Biochemist: A valine ends the target chain and sits in the binding site together with the chain's opening methionine. The target is an ACT domain-containing protein from Candidatus Verstraetearchaeota, and the binder is a nanobody, numbered sequentially along its chain.

Target: MRQLSIFLENRPGRLANLLKVLEENEIKVLAMGIAEAGNYGIVRIIIDKFEKAIEVLRNANMAVNQADVIIIDLDRLAEVAKLFGEMGINIDYAYTMNDNKVVLKVDNEINAINILNNKGIKFIV

Starting nanobody: QLQLVESGGGLVQAGGSMRLSCAASRNVDFAPMGWHRQAPGKQRELVAKIVEGHPTYADSVKGRFTISRDNTKNTVYLQMNSLKVEDTAVYYCAAVDVDRIAQYWGQGTQVTVSS

The predicted pose of the binder on its target:
């Protein structure tokens, strides 16, 4: 799965402007997490129209990055976190989404996917 | 339901080439797609994935395999060159339905590399 990261100044109305731009272009937000990074917020989103979103947000002069993420069932998070820790894989961040799911960003995605395959744990990548 | 159908598998000599195809039952424009494989007595492993035109490869296949897609045919391909006996496996197509946030799998195609 592909995630967008948008760097917003920590000022009133910046998130509202981001969400307005997405709504005006009929882009649905499927998951969102926000992290504070000093004078900025990092807005992490999963969306339905990825290429359109990049184009639209950059045309609106927003700083946009991408990351690959893994989605698993939230009920499996404690087990997965233990397995990844034992295998030397860091979970850089996580945020929940609807339908009992969690988004994970890891430091070794290929090995993480192979561990999930090996344990028969459902994932979305 | 998104249906995935693999084709192009079979028997090939070591050093040979083969192209796998995976057709999706409906438009999957820019959805994450990929290939996994399971060798006899081994666990399933990622071979390659393609997300927004950006491919990722397992170290064991880098430089030998190429993943690509044709959105007009709703099809992802795996071009496999310089095949080795250890590439013998069942190859599974994978794709994401972004609207449902769900991973779908094909039924697999056998690739057998003979020495």
């Amino acid at each position: 799965m592909r995630q967008l990261s948008i760097f917003l100044e920590n000022r009133p109305g910046r998130l509202a402007n981001l969400l307005k731009v997405l709504e005006e272009n009929e882009i649905k937000v499927l998951a969102m997490g926000i992290a504070e990074a000093g004078n900025y917020g990092i807005v992490r989103i999963i969306i339905d129209k990825f290429e359109k979103a990049i184009e639209v947000l950059r045309n609106a002069n927003m700083a946009v990055n991408q990351a690959d993420v893994i989605i698993i069932d939230l009920d499996r998070l404690a087990e997965v976190a233990k397995l990844f820790g034992e295998m030397g894989i860091n979970i850089d961040y996580a945020y929940t989404m609807n339908d009992n799911k969690v988004v994970l960003k890891v430091d070794n995605e290929i090995n993480a996917i192979n561990i999930l395959n090996n344990k028969g744990i459902k994932f979305i990548v | 339901q998104l249906q995935l159908v693999e084709s192009g598998g079979g028997l090939v000599q070591a050093g040979g080439s083969m192209r796998l195809s995976c057709a999706a039952s409906r438009n999957v424009d820019f959805a994450p797609m990929g290939w996994h494989r399971q060798a006899p007595g081994k666990q399933r492993e990622l071979v390659a994935k393609i997300v927004e035109g950006h491919p990722t490869y397992a170290d064991s296949v880098k430089g030998r395999f190429t993943i690509s897609r044709d959105n007009t045919k709703n099809t992802v391909y795996l071009q496999m060159n310089s095949l080795k006996v250890e590439d013998t496996a069942v190859y599974y197509c994978a794709a994401v339905d972004v609207d449902r946030i769900a991973q779908y799998w094909g039924q697999g195609t056998q690739v057998t590399v003979s020495s």

How are the swaps judged?

Structural biologist: Both the structures and the effects on binding are computed, not measured. Each trial is compared with the parent sequence, the best design so far.

Biochemist: Take F30Y/D99P first. F30 in CDR1 rests against target E51, and D99 in CDR3 lies near target D48. What happens?

Structural biologist: Predicted affinity is much higher, and both swaps enter the parent sequence. Y30 keeps the old contact, while P99 grazes target L30. Removing repulsion between two aspartates is a plausible reason, though neither swap is tested alone.

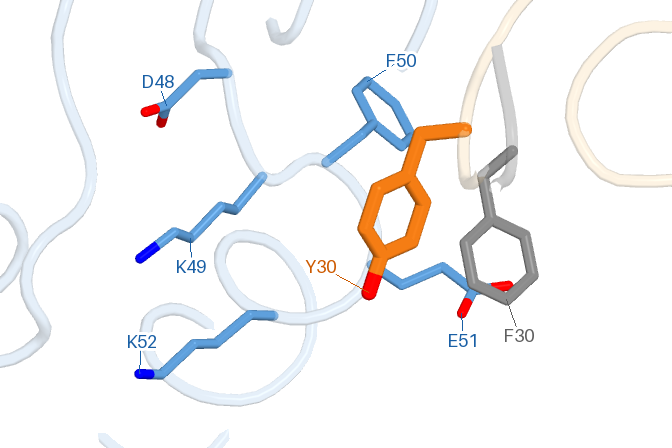
F30Y near target F50 and E51, with the old side chain gray, the new one orange and target residues blue. Each close-up shows one of several predicted models, with close polar atoms joined by dashes; a bond that most other predictions lack is treated as absent in the text.

Biochemist: What about P32V/Y57M? P32 in CDR1 meets both target termini, M1 and V125; Y57 in CDR2 skims target I110.

Structural biologist: The modelled interaction gets much weaker. V32 loses target M1, while M57 stays peripheral. Binder K49 also loses a salt bridge to target D68, and binder V51 a backbone hydrogen bond to target R2, suggesting that the disturbance spreads.

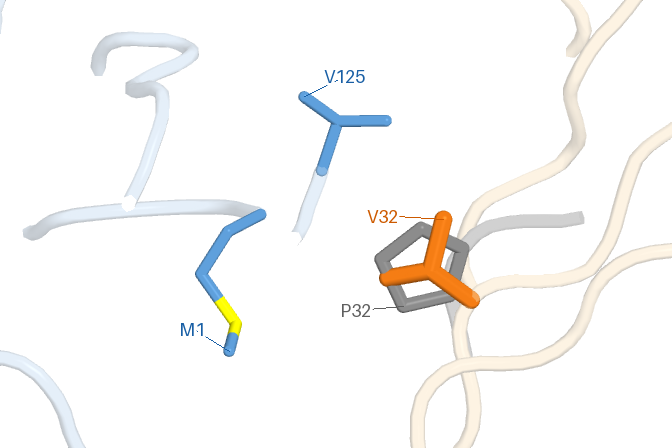
P32V beside target M1 and V125.

Biochemist: And K49V/I101A? K49 in CDR2 forms salt bridges with target D68 and E109 and leans on I113. I101 in CDR3 nestles among target L30, I71, M97 and K101.

Structural biologist: That variant is predicted to bind far worse. The nanobody docks differently, with V49 and A101 only brushing other parts of the target. Losing both the charge pairing and the hydrophobic bulk probably unseats it.

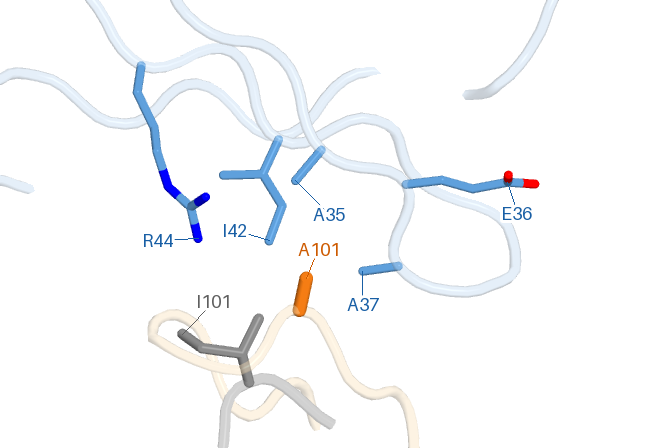
I101A near target A35, E36, A37, I42 and R44, with the old binder laid onto the new pose.

Biochemist: K49H/A102F replaces the same lysine, plus a CDR3 alanine at the edge of target I124. How does it fare?

Structural biologist: Predicted affinity is far lower. H49 hydrogen-bonds to the backbone of target V125, but the salt bridges are gone, and F102 adds little contact. Histidine, shorter and mostly neutral, seems a poor partner for the acidic pair.

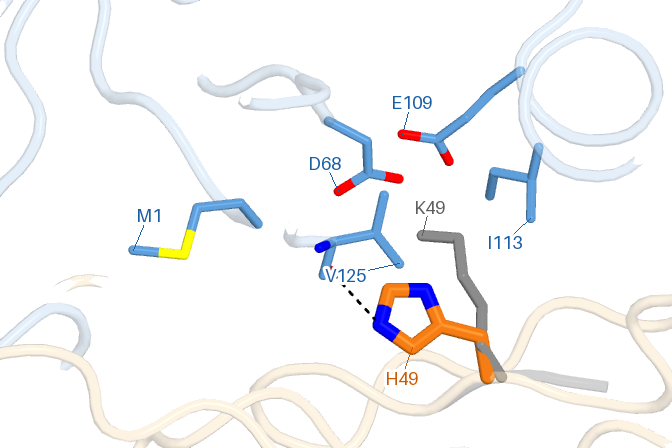
K49H with target M1, D68, E109, I113 and V125.

Biochemist: Consider E52L/H54Y in CDR2. E52 lies against target R2 and F50, near the like charge of E51; H54 just reaches target R2.

Structural biologist: The pair is predicted to impair binding severely. No reliable docking emerges, so contacts cannot explain it. Perhaps the glutamate's proximity to arginine outweighs its acidic neighbor.

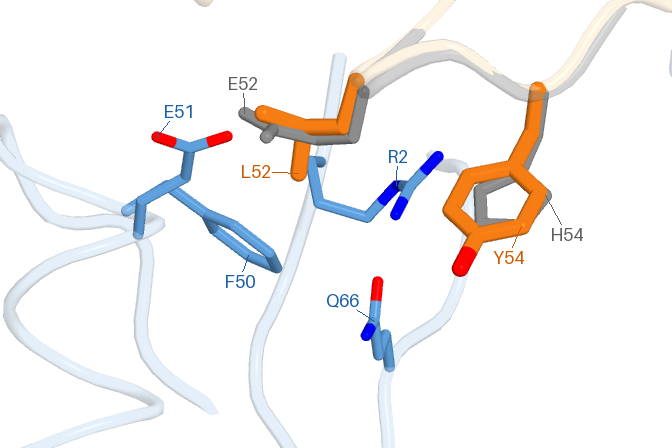
E52L/H54Y laid onto the earlier pose, near target R2, F50, E51 and Q66.

Biochemist: What does H54R/I101A do, changing that histidine by target R2 and the isoleucine against target L30 and M97?

Structural biologist: It makes the modelled interaction much weaker. R54 forms a salt bridge with target D68, but binder K49 loses its own there, and A101 makes only glancing contact. It looks like an exchange of charge partners with a net loss of packing.

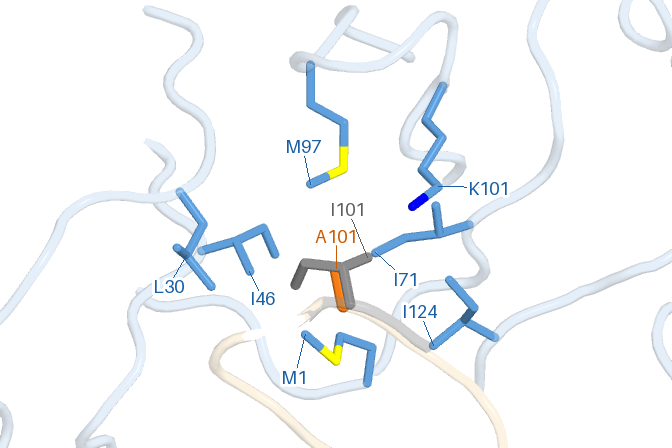
I101A among target M1, L30, I46, I71, M97, K101 and I124.

Biochemist: And Y30F/I101A, shortening the same isoleucine while restoring phenylalanine against target E51?

Structural biologist: Predicted affinity is much lower. F30 maintains that contact, whereas A101 scarcely reaches target M97, K101 and I124. Every variant with I101A fares badly, which suggests alanine underfills this hydrophobic patch, although it always has a companion swap.

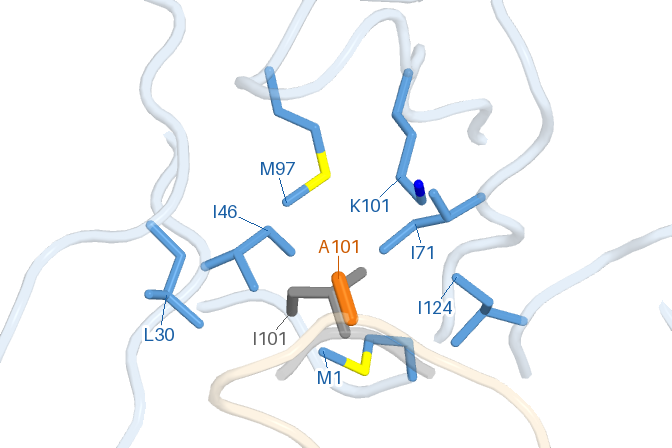
I101A facing target L30, I71, M97, K101 and I124.

Biochemist: How about Y30W/V96Y? Y30 touches target E51, and V96 in CDR3 sits against target I124.

Structural biologist: It is predicted to bind far worse, with no dependable placement on the target. Tyrosine may be too large for the valine's space, but the tryptophan could also contribute.

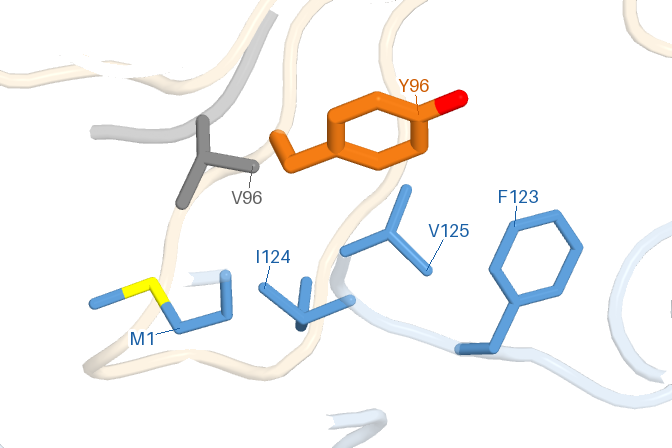
V96Y near target M1, F123, I124 and V125.

Biochemist: Y30S/V98I changes that tyrosine on target E51 and a CDR3 valine on target M1. The result?

Structural biologist: Predicted affinity is about the same, so the parent sequence stays. S30 has no lasting contact, while I98 reaches target M1 and D48. Either the aromatic ring is dispensable or the isoleucine compensates for it.

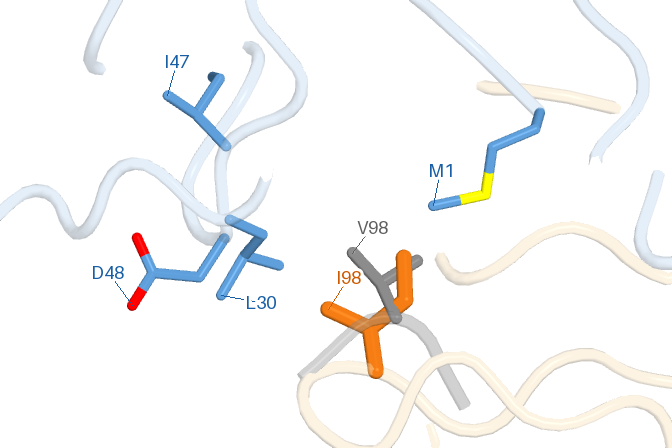
V98I beside target M1, L30, I47 and D48.

Biochemist: What of K49Y/P99M, replacing the lysine paired with target D68 and E109 and the proline grazing target L30?

Structural biologist: The modelled interaction gets far weaker, and the docking is uncertain. Tyrosine cannot supply a positive charge, a likely problem shared with valine and histidine at this position.

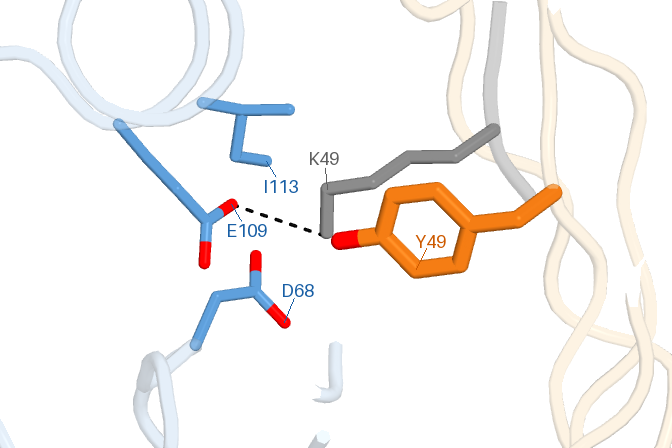
K49Y with target D68, E109 and I113.

Biochemist: And T56Q/Y57V in CDR2? T56 presses against target I110, which Y57 only skims.

Structural biologist: Predicted affinity is lower. Both new side chains merely brush target I110, and binder K49 loses its bridge to target D68. Compact, branched threonine may fit that surface better than long, polar glutamine.

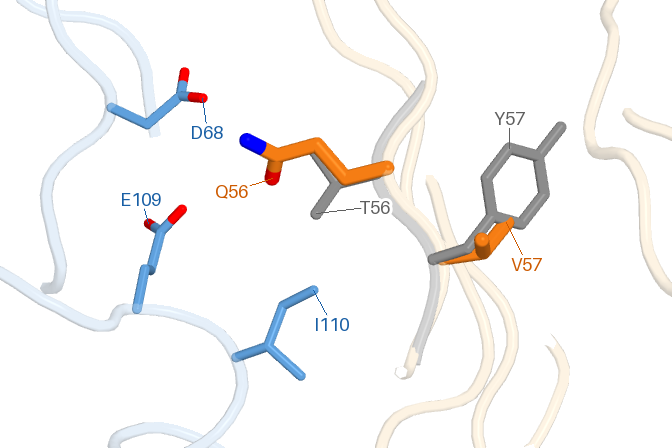
T56Q/Y57V near target D68, E109 and I110.

Biochemist: P32M/P99I exchanges the proline on target M1 and V125 and the one by target L30. What follows?

Structural biologist: The swaps are predicted to impair binding greatly, leaving no trustworthy complex to inspect. Methionine might crowd the target's termini, or losing both prolines might alter the loops.

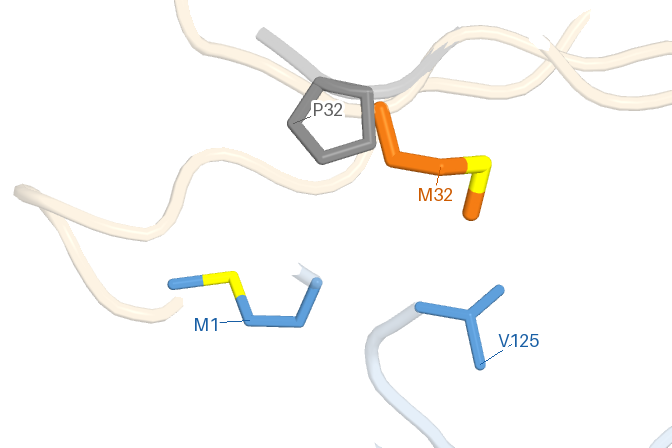
P32M laid onto the earlier pose, beside target M1 and V125.

Biochemist: How does V51F/P99V compare? V51 in CDR2 lies along target R2 and makes a backbone hydrogen bond to it; P99 borders target L30.

Structural biologist: It is predicted to bind much worse. The nanobody finds no convincing orientation, so crowding by the rigid ring is only a guess, and the lost proline may matter too.

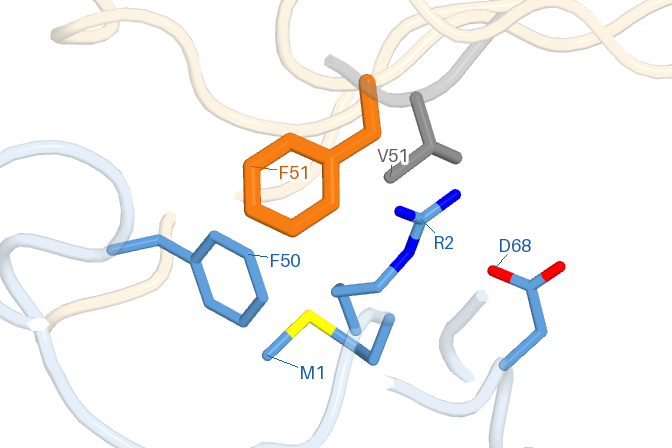
V51F with target M1, R2, F50 and D68.

Biochemist: And V51E/Y57F, at that valine on target R2 and the tyrosine near target I110?

Structural biologist: The modelled interaction is essentially unchanged, and neither swap is kept. Binder E51 makes a salt bridge with target R2 and touches M1, but also approaches acidic target D68. Attraction and repulsion may cancel, while F57 remains marginal.

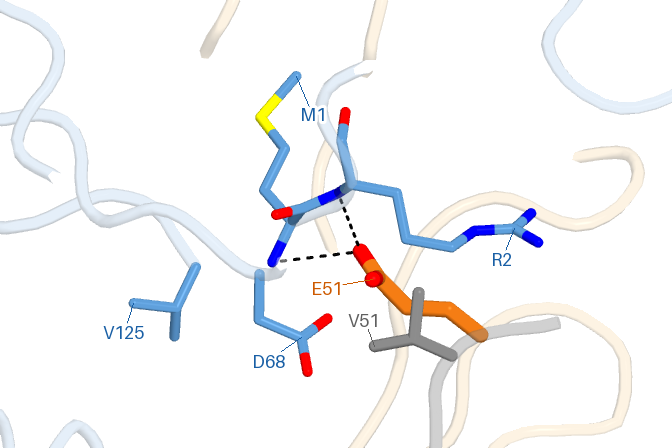
V51E among target M1, R2, D68 and V125.

Biochemist: What about P32S/H54Q? P32 contacts target M1 and V125, and H54 lightly touches target R2.

Structural biologist: Predicted affinity is higher, and this becomes the parent sequence. S32 hydrogen-bonds to the backbone of target V125, and Q54 settles against target R2. Nearby, binder V51 gains target M1, while binder V98 shifts from target M1 to D48. A small hydrogen-bond donor plausibly suits the chain end, but either swap could be responsible.

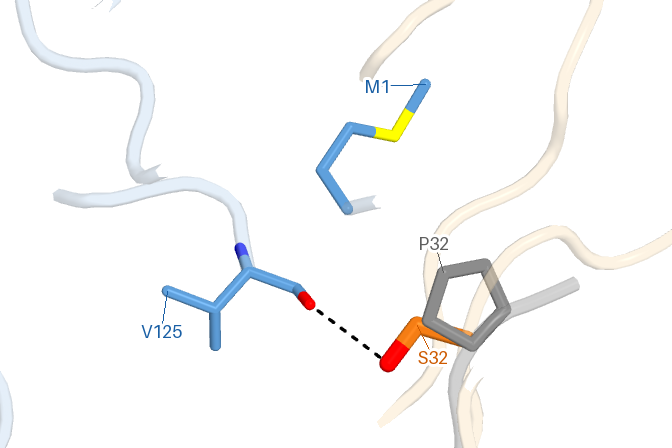
P32S beside target M1 and V125.

Biochemist: Take A31I/V98D. A31 in CDR1 rests on target M1, and V98 now on target D48.

Structural biologist: That variant is predicted to bind far worse. I31 still touches target M1, but D98 makes no stable contact, and binder I101 loses target I124. Repulsion from target D48 is a likely cause, though extra bulk at binder position 31 may contribute.

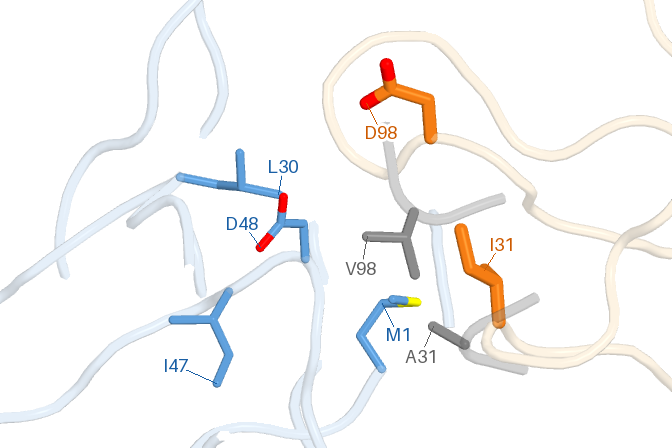
A31I/V98D near target M1, L30, I47 and D48.

Biochemist: And D29A/V51Y? D29 in CDR1 has no consistent partner, while V51 touches target M1 and R2.

Structural biologist: The modelled interaction gets weaker. A29 remains unengaged. Y51 lies against target R2 and F50 but gives up target M1 and the backbone hydrogen bond. As with phenylalanine, a ring may prevent a close fit here.

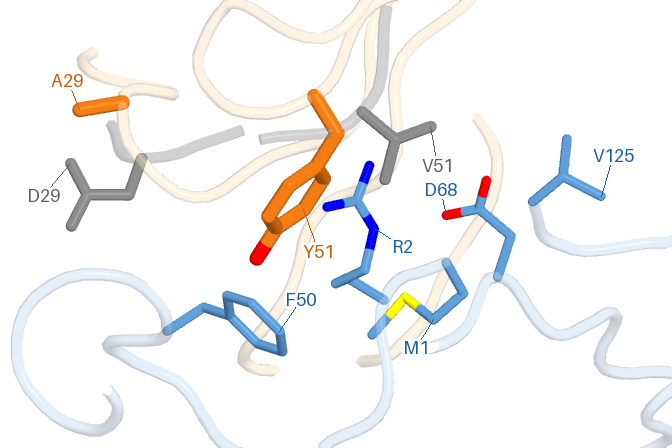
D29A/V51Y with target M1, R2, F50, D68 and V125.

Biochemist: Which design comes out best overall?

Structural biologist: The one carrying F30Y/P32S/H54Q/D99P, which is predicted to bind far better than the start, with a confidently modelled interface.

Its sequence: QLQLVESGGGLVQAGGSMRLSCAASRNVDYASMGWHRQAPGKQRELVAKIVEGQPTYADSVKGRFTISRDNTKNTVYLQMNSLKVEDTAVYYCAAVDVPRIAQYWGQGTQVTVSS

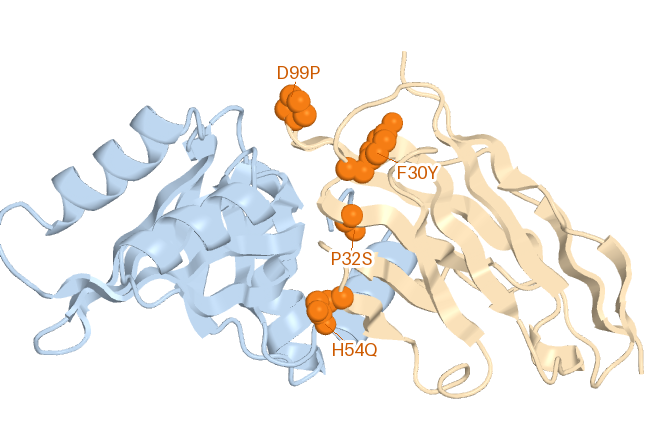
The whole final complex, with the target pale blue, the binder pale orange and side chains that differ from the start as orange spheres.

Biochemist: So what does this target want from a binder?

Structural biologist: Since the swaps come in pairs, individual preferences are inferences. The predictions favor lysine at binder position 49 for target D68 and E109, and a substantial hydrophobic side chain at 101 for target M1, L30 and I124. They favor serine at 32 together with glutamine at 54, facing target V125 and R2, and compact branched residues at binder positions 51, 56 and 96.

The framework also carries part of the interface, though it goes unvaried: binder H36 and W105 meet target F123, and binder Q43, R44 and L46 line the target helix from I113 to N118.

The predictions argue against acidic residues at binder positions 98 and 99 near target D48, aromatic rings at 51 and 96, larger hydrophobic residues at 32, and giving up either the charge at 49 or the bulk at 101.